# A minibinder against a SHOCT domain-containing protein from Thermoanaerobacterium

Target sequence: MEPLYVLNGTDGQLELYEDKVVIKRNGLRARMTQGLLAHDKEFFIKQISGIQYRPAGKIAKGYIQIIVQGSKENNRNAVIFTNKSNEVALKIKEQLEAMLANNATENTTSAADEIKKFKELLDEGIITEEEFNQKKKQLLGL

Starting binder sequence: SEEEAQEKAEKIVYKVAKKIVKSVKKKNPNDSKDELLVDTMFELEISPVDGLVSEEVAIKMVRKLLQ

Predicted complex (target, then binder):
């Protein structure tokens, strides 16, 4: 299986696959932290709650940080890059955002699909308008 | 001189590293010294003082601050 994109950062590598992100490190920090950073980290897209992203400027470096559901920010889940990598980093950021948005859209689409089914029942006279409105509020979390 | 420039760079980086160590300890009070080292080195690399000293010098500097 080949990655969609590879970000070669200054302290590691980020690989984006269709279903996961992989962060790899084997630099000086990994050696000096007794291997704390030495192992590959895999984050399945469904486990990712968000990302933090900063493009690189002329002086300041950029980064992508993976935020895992139920966890706080963790710099060990981030890859730092220079402006030479801005193009690929932006592609990864946009692709990840689309993947994360699809997860949210999937949930919203499911609720919308249920609302459509109840609307059909209302139109057929099987339920009342009051029953439809009550169920609609319930499905939308109102 | 080259020696004076290196000493000046180390002083600048040390001041920034000290502030960062204080900040990362506050954010992650239960992190180990190695975890705090990684956190601090990340913040140094994305900071304006990046590259003023070698990574080896910065790591040794931060380890001293974490003692």

The site comprised a target helix (R29, M32, T33, Q34), a strand surface (R54, Y63, A78, I80) and surrounding loops bearing T10, D11, L37, K61, N75 and R76. The binder met it mainly with helix 2, with helix 3 alongside. All structures and effects described here came from computation, and none was measured experimentally.

## The target helix and adjoining strands

Introduced into the starting design, E35->Y and E55->L produced a predicted gain in binding. Binder Y35 gave up a salt bridge to target R76 but packed against it and target L37. Binder L55 traded a salt bridge to target R29 for packing on R29 and M32, a plausible fit for leucine. The pose also shifted, so credit was hard to assign. This became the running best.

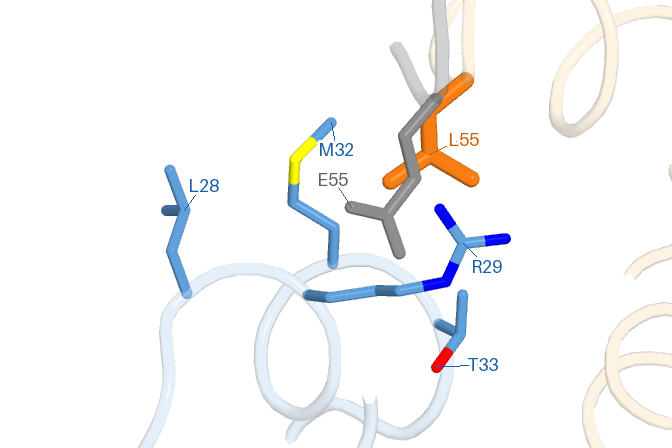
E55->L near target L28, R29, M32 and T33, with the old side chain gray, the new one orange and target residues blue. Throughout, dashed lines are the polar contacts of just the one model drawn; only those that persist from model to model count as bonds in the text.

Next to the running best, the variant with L37->Q and P48->Y was predicted to bind far worse. Binder L37 and P48 had only grazed target T33 and I59, respectively. The variant could not be placed reliably, and those slight contacts did not explain why.

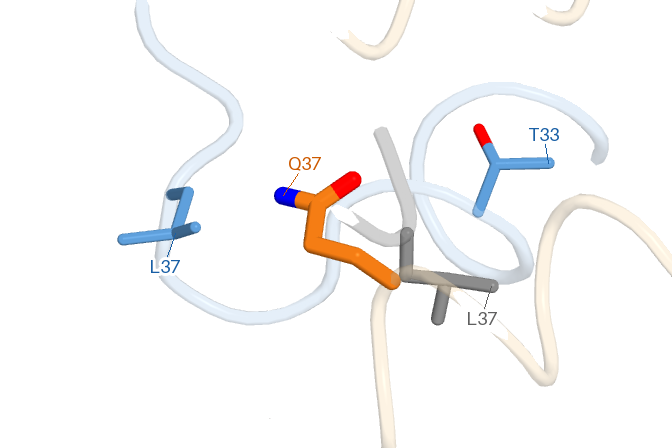
L37->Q, overlaid on the earlier pose, near target T33 and L37.

As a result of E45->M and I46->L, predicted affinity fell sharply. Binder E45 had hydrogen bonded to target T10 and formed salt bridges with R29 and K61. Methionine offered only packing, on target T33 and I80. Since L46 kept the isoleucine's contacts, the lost polar network seemed the likelier cause.

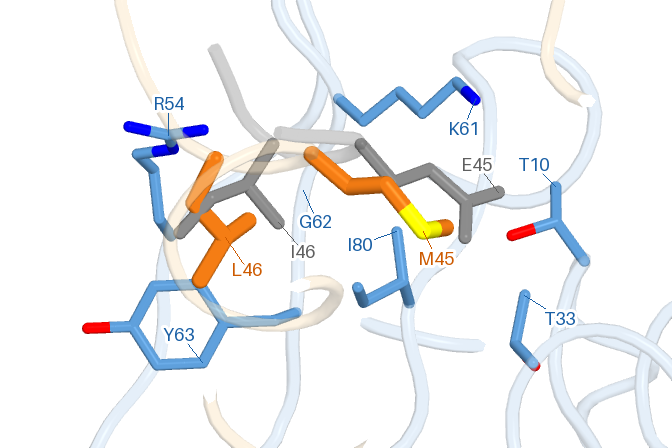
E45->M and I46->L among target T10, T33, R54, K61, Y63 and I80.

## The loop at target K72, N75 and R76

With Y35->E and D39->S, modelled binding came out stronger than for the running best. The restored E35 regained its salt bridge to target R76 while keeping the tyrosine's packing partners. Binder S39 exchanged aspartate's salt bridge for hydrogen bonds to target N75 and R76, and binder K27 gained a backbone hydrogen bond to target K72. A small hydroxyl apparently suited this polar loop, and both edits were carried forward.

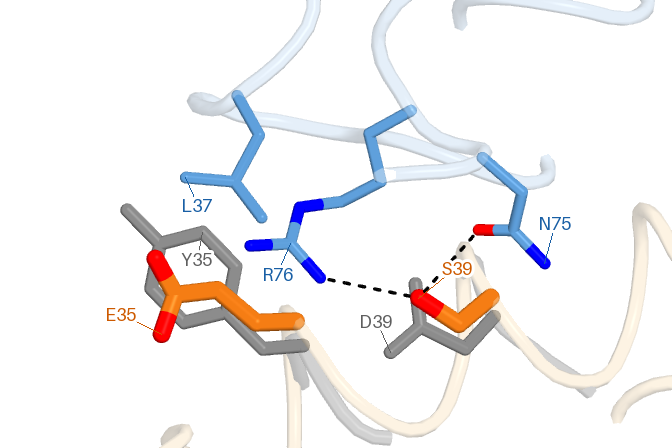
Y35->E and D39->S beside target L37, N75 and R76.

Introduced into the running best, N28->T and D34->E produced a predicted loss in binding. Binder N28 had hydrogen bonded to target K72, whereas threonine merely brushed N75, and binder K27 and S39 also lost hydrogen bonds. Position 34 only grazed target L37 either way, which pointed toward the threonine.

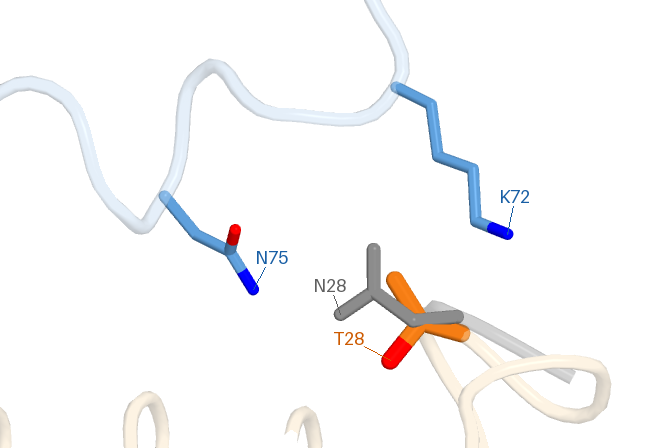
N28->T near target K72 and N75.

The variant carrying E43->R and I46->L was expected to bind far worse than the running best. Binder E43's hydrogen bond to target N75 vanished, arginine found no stable partner, and the K27 and S39 bonds suffered again. L46 kept its contacts and added packing on target R54 and K61. Positive charge near this basic loop may have been unwelcome, though leucine was not cleared.

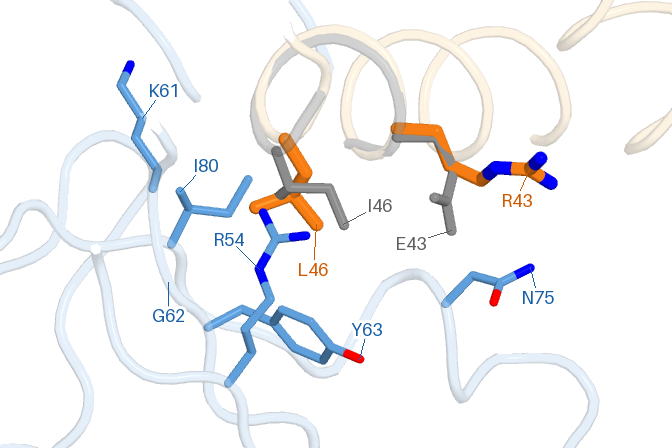
I46->L and E43->R with target R54, K61, Y63, N75 and I80.

## The middle of binder helix 2

Predicted affinity decreased as a result of F42->W and I59->Y. Binder W42 lay against the same target residues as the phenylalanine: Y63, N75, A78 and I80. Binder Y59 largely lost isoleucine's packing on target M32 and T33. The larger rings thus found no new partners, and the looser packing may have accounted for the drop.

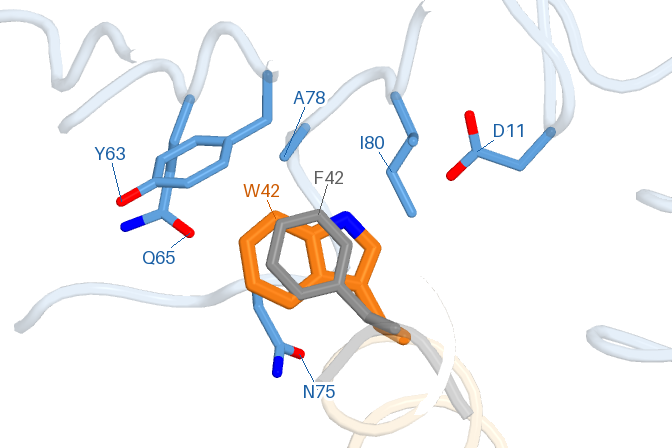
F42->W among target Y63, N75, A78 and I80.

With V38->I and L55->E, computed binding came out weaker than for the running best. Binder I38 left target Q34 for T33, L36 and L37, still touching R76. Binder E55 recovered its salt bridge to target R29, but gave up leucine's packing on R29, M32 and T33 and sat near the like charge of D11. This fitted a preference for nonpolar packing at 55, without isolating it.

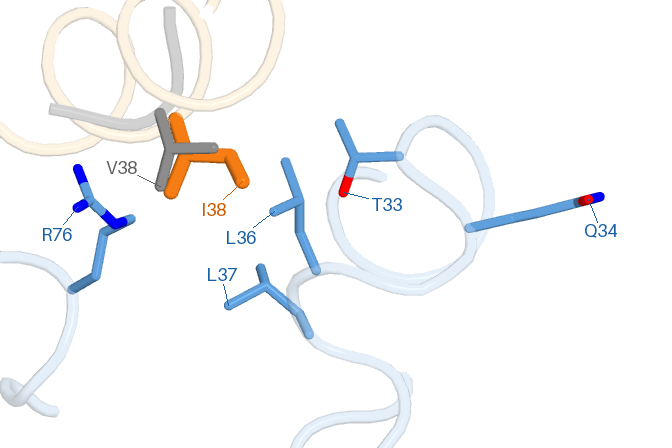
V38->I beside target T33, Q34, L36, L37 and R76.

Together, V38->N and E45->Y produced a large predicted loss in binding. Binder V38 had packed on target Q34 and R76, and E45 had paired with R29 and K61. No dependable pose emerged, so I could only infer that losing nonpolar packing, the charge, or both was costly.

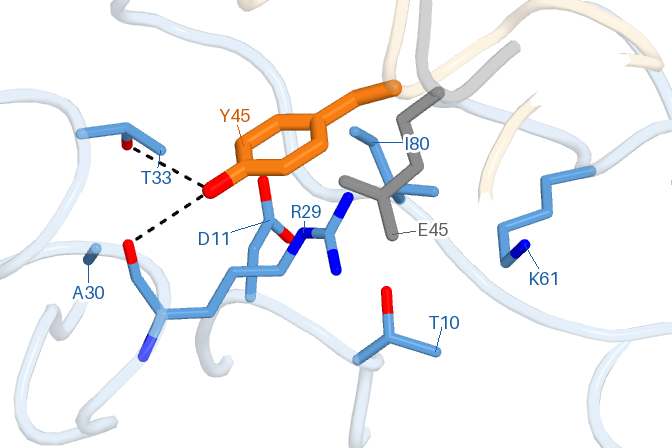
E45->Y near target T10, D11, R29, K61 and I80.

## Around target R76

Next to the running best, the variant with K27->V and E35->D was modelled as binding far worse. Binder V27 lacked the backbone hydrogen bond to target K72. The shorter D35 kept the salt bridge to target R76 but lost its packing on L37 and R76, while binder D31 and S39 lost their links to R76. Charge alone at 35 apparently did not preserve this arrangement.

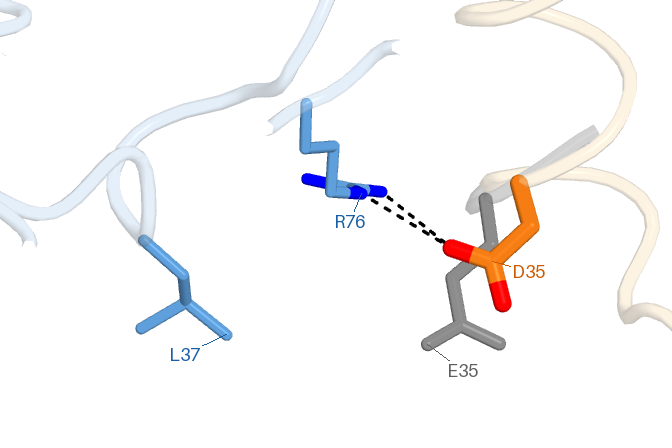
E35->D beside target L37 and R76.

As a result of V38->W and S39->K, expected affinity dropped steeply. Binder W38 packed on target T33 and R76, where valine had met Q34 and R76. Binder K39 rested on target N75 without serine's hydrogen bonds, and binder D31 lost its salt bridge to R76. Lysine beside that arginine was a plausible culprit, but this pair could not separate the two edits.

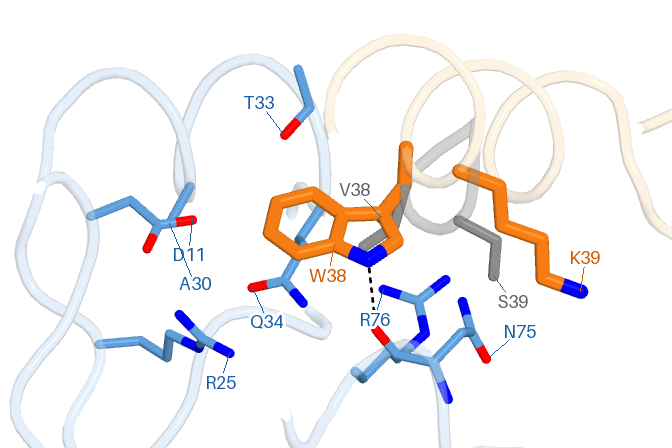
V38->W and S39->K near target T33, Q34, N75 and R76.

## The patch around target R29

With N28->F and E45->R, predicted binding came out much weaker than for the running best. Binder F28 packed on target N75 in place of hydrogen bonding to K72. Binder R45 kept the bond to target T10 and formed a salt bridge with D11, but lost those with R29 and K61. Satisfying the nearby acid seemed a poor exchange for the basic partners.

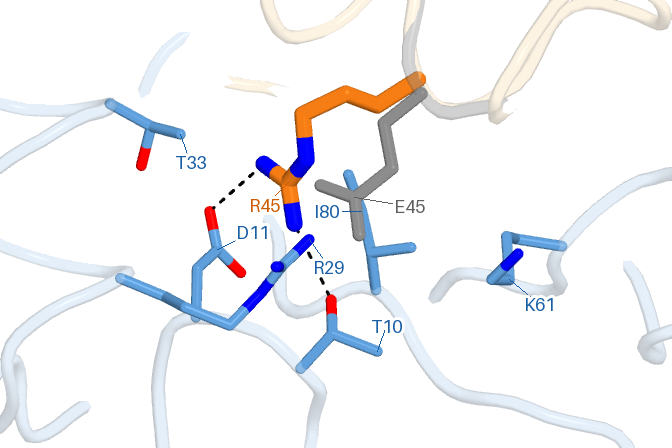
E45->R among target T10, D11, R29, T33, K61 and I80.

Introduced into the running best, D34->Y and L55->H produced a large computed loss in binding. Binder Y34 gained packing on target Q34 and L37. Binder H55 still packed on target R29 and M32 and added hydrogen bonds to T33 and the R29 backbone. The local contacts did not explain the loss, although binder K27, D31 and S39 each gave up a link to the target's K72–R76 loop.

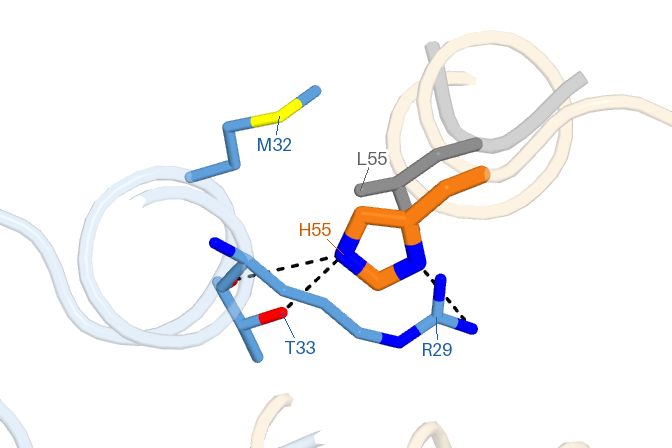
L55->H beside target R29, M32 and T33.

The variant with S39->Y and E45->W was predicted to bind far worse than the running best. Binder Y39 only leaned on target N75, and W45 packed on target D11, R29, T33 and I80. Both rings replaced polar bonds with packing, which a new salt bridge from binder D50 to target R29 apparently could not offset.

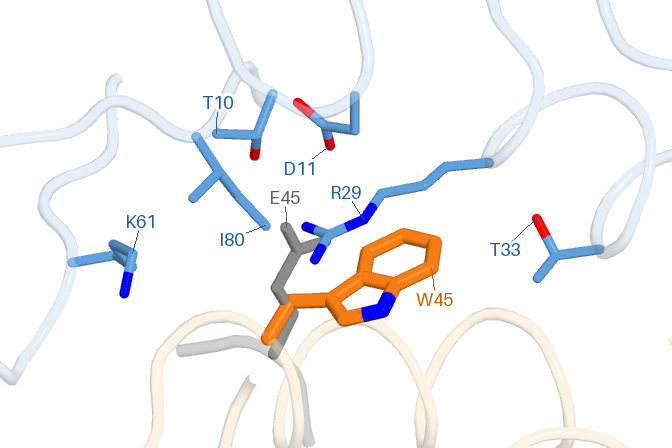
E45->W among target T10, D11, R29, T33, K61 and I80.

Modelled affinity decreased greatly as a result of M41->H and E45->H. Binder M41 had packed on target T33, and a mostly neutral histidine would be a poor substitute for E45's charge. The complex was too uncertain for new contacts to be read.

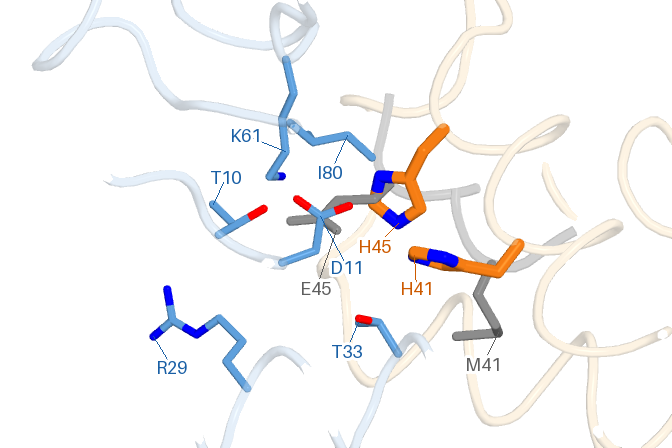
E45->H and M41->H near target T10, D11, R29, T33 and K61.

## Along helix 2 and its flanks

With K11->R and V38->W, predicted binding came out stronger than for the running best. Binder position 11 made no lasting target contact with either residue. W38 kept valine's packing on target Q34 and R76 and extended it to R25 and L37, so the broad indole probably supplied the gain, despite binder K27 losing its bond to target K72. This suggested that S39->K had driven the earlier loss with tryptophan. Both edits were carried forward.

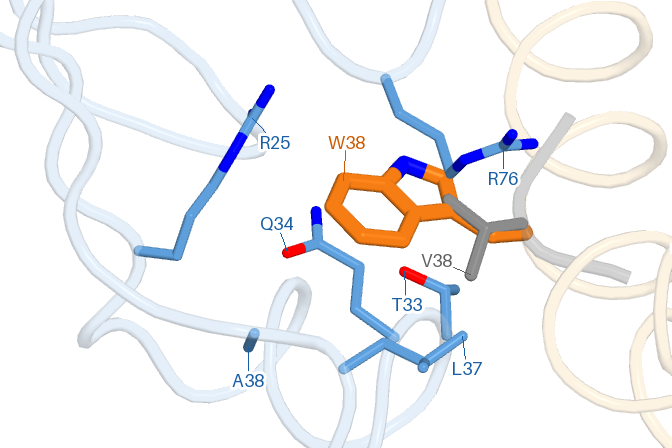
V38->W among target R25, T33, Q34, L37, A38 and R76.

Introduced into the new running best, E43->R and E45->S produced a large predicted loss in binding. Binder E43 had by now only brushed target N75, and arginine again found no partner. The short, uncharged S45 hardly reached target R29, K61 or I80, so the loss of glutamate's network was the readier explanation.

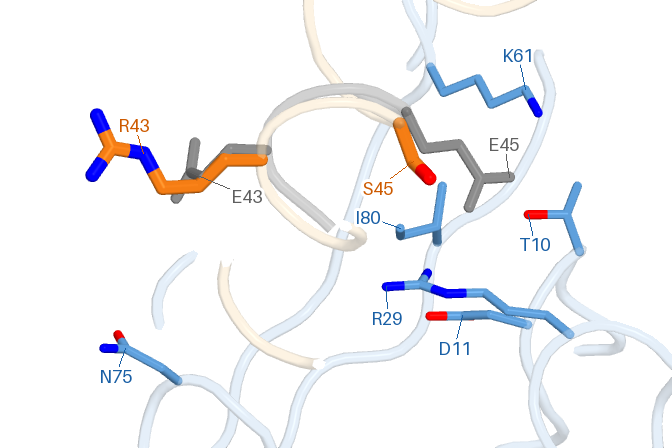
E45->S and E43->R with target T10, D11, R29, K61, N75 and I80.

Next to the running best, the variant with W38->I and I59->L was expected to bind far worse. Binder I38 kept target Q34, L37 and R76 but no longer reached R25, and binder D34 and E35 slipped off target L37. L59 packed on target M32 as before, which suggested that the bulk at 38 mattered more.

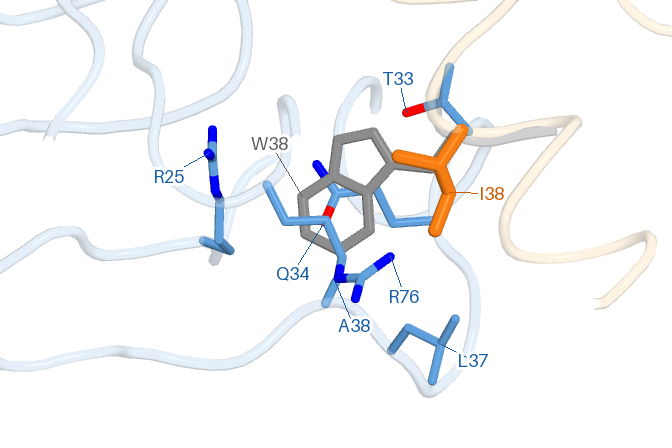
W38->I among target R25, T33, Q34, L37, A38 and R76.

As a result of E35->D and D50->S, computed affinity fell sharply. Binder D35 made a salt bridge to target R76 but again lacked glutamate's packing, and binder D31 lost its own bridge to R76. Binder S50 reduced salt bridges with target R29 and K61 to a hydrogen bond with K61. Either edit could have been responsible.

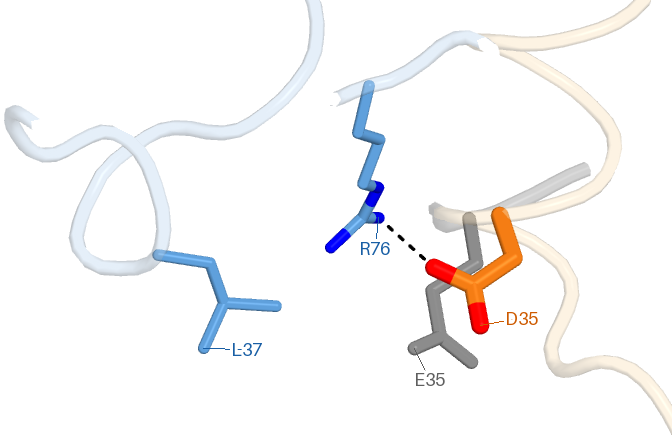
E35->D next to target L37 and R76.

## The complete interface

The best design overall carried K11->R, V38->W, D39->S and E55->L. It was predicted to bind far better than the start, with a confidently modelled interface.

Final binder sequence: SEEEAQEKAERIVYKVAKKIVKSVKKKNPNDSKDELLWSTMFELEISPVDGLVSLEVAIKMVRKLLQ

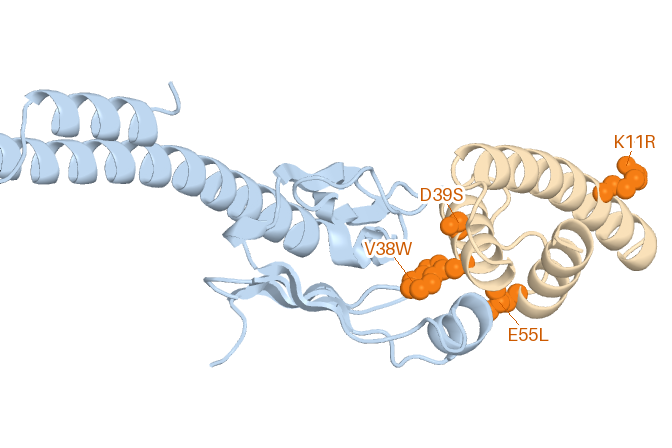
The final complex, with the target pale blue, the binder pale orange and side chains that differ from the start as orange spheres.

## What this target wants

The predictions favored acidic binder residues facing target R29 and K61, namely E45 and D50. Every design that replaced E45 fared far worse, although each carried a second edit. At target R76, they favored a salt bridge from binder D31, the packing length of glutamate at 35, and a small hydrogen-bonding serine at 39 that also reached N75.

For packing, the favored binder had a broad tryptophan at 38 spanning target R25, Q34, L37 and R76, with F42 and I46 on target Y63 and I80. Nonpolar M41, L55 and I59 covered the target helix.

Because edits came in pairs, the cautions remain inferences. The predictions argued against removing the charge at binder position 45, shortening 35 to aspartate, putting lysine or tyrosine at 39 or arginine at 43, making 55 polar, and disturbing the hydrogen bonds to the target's K72–R76 loop for the sake of extra packing.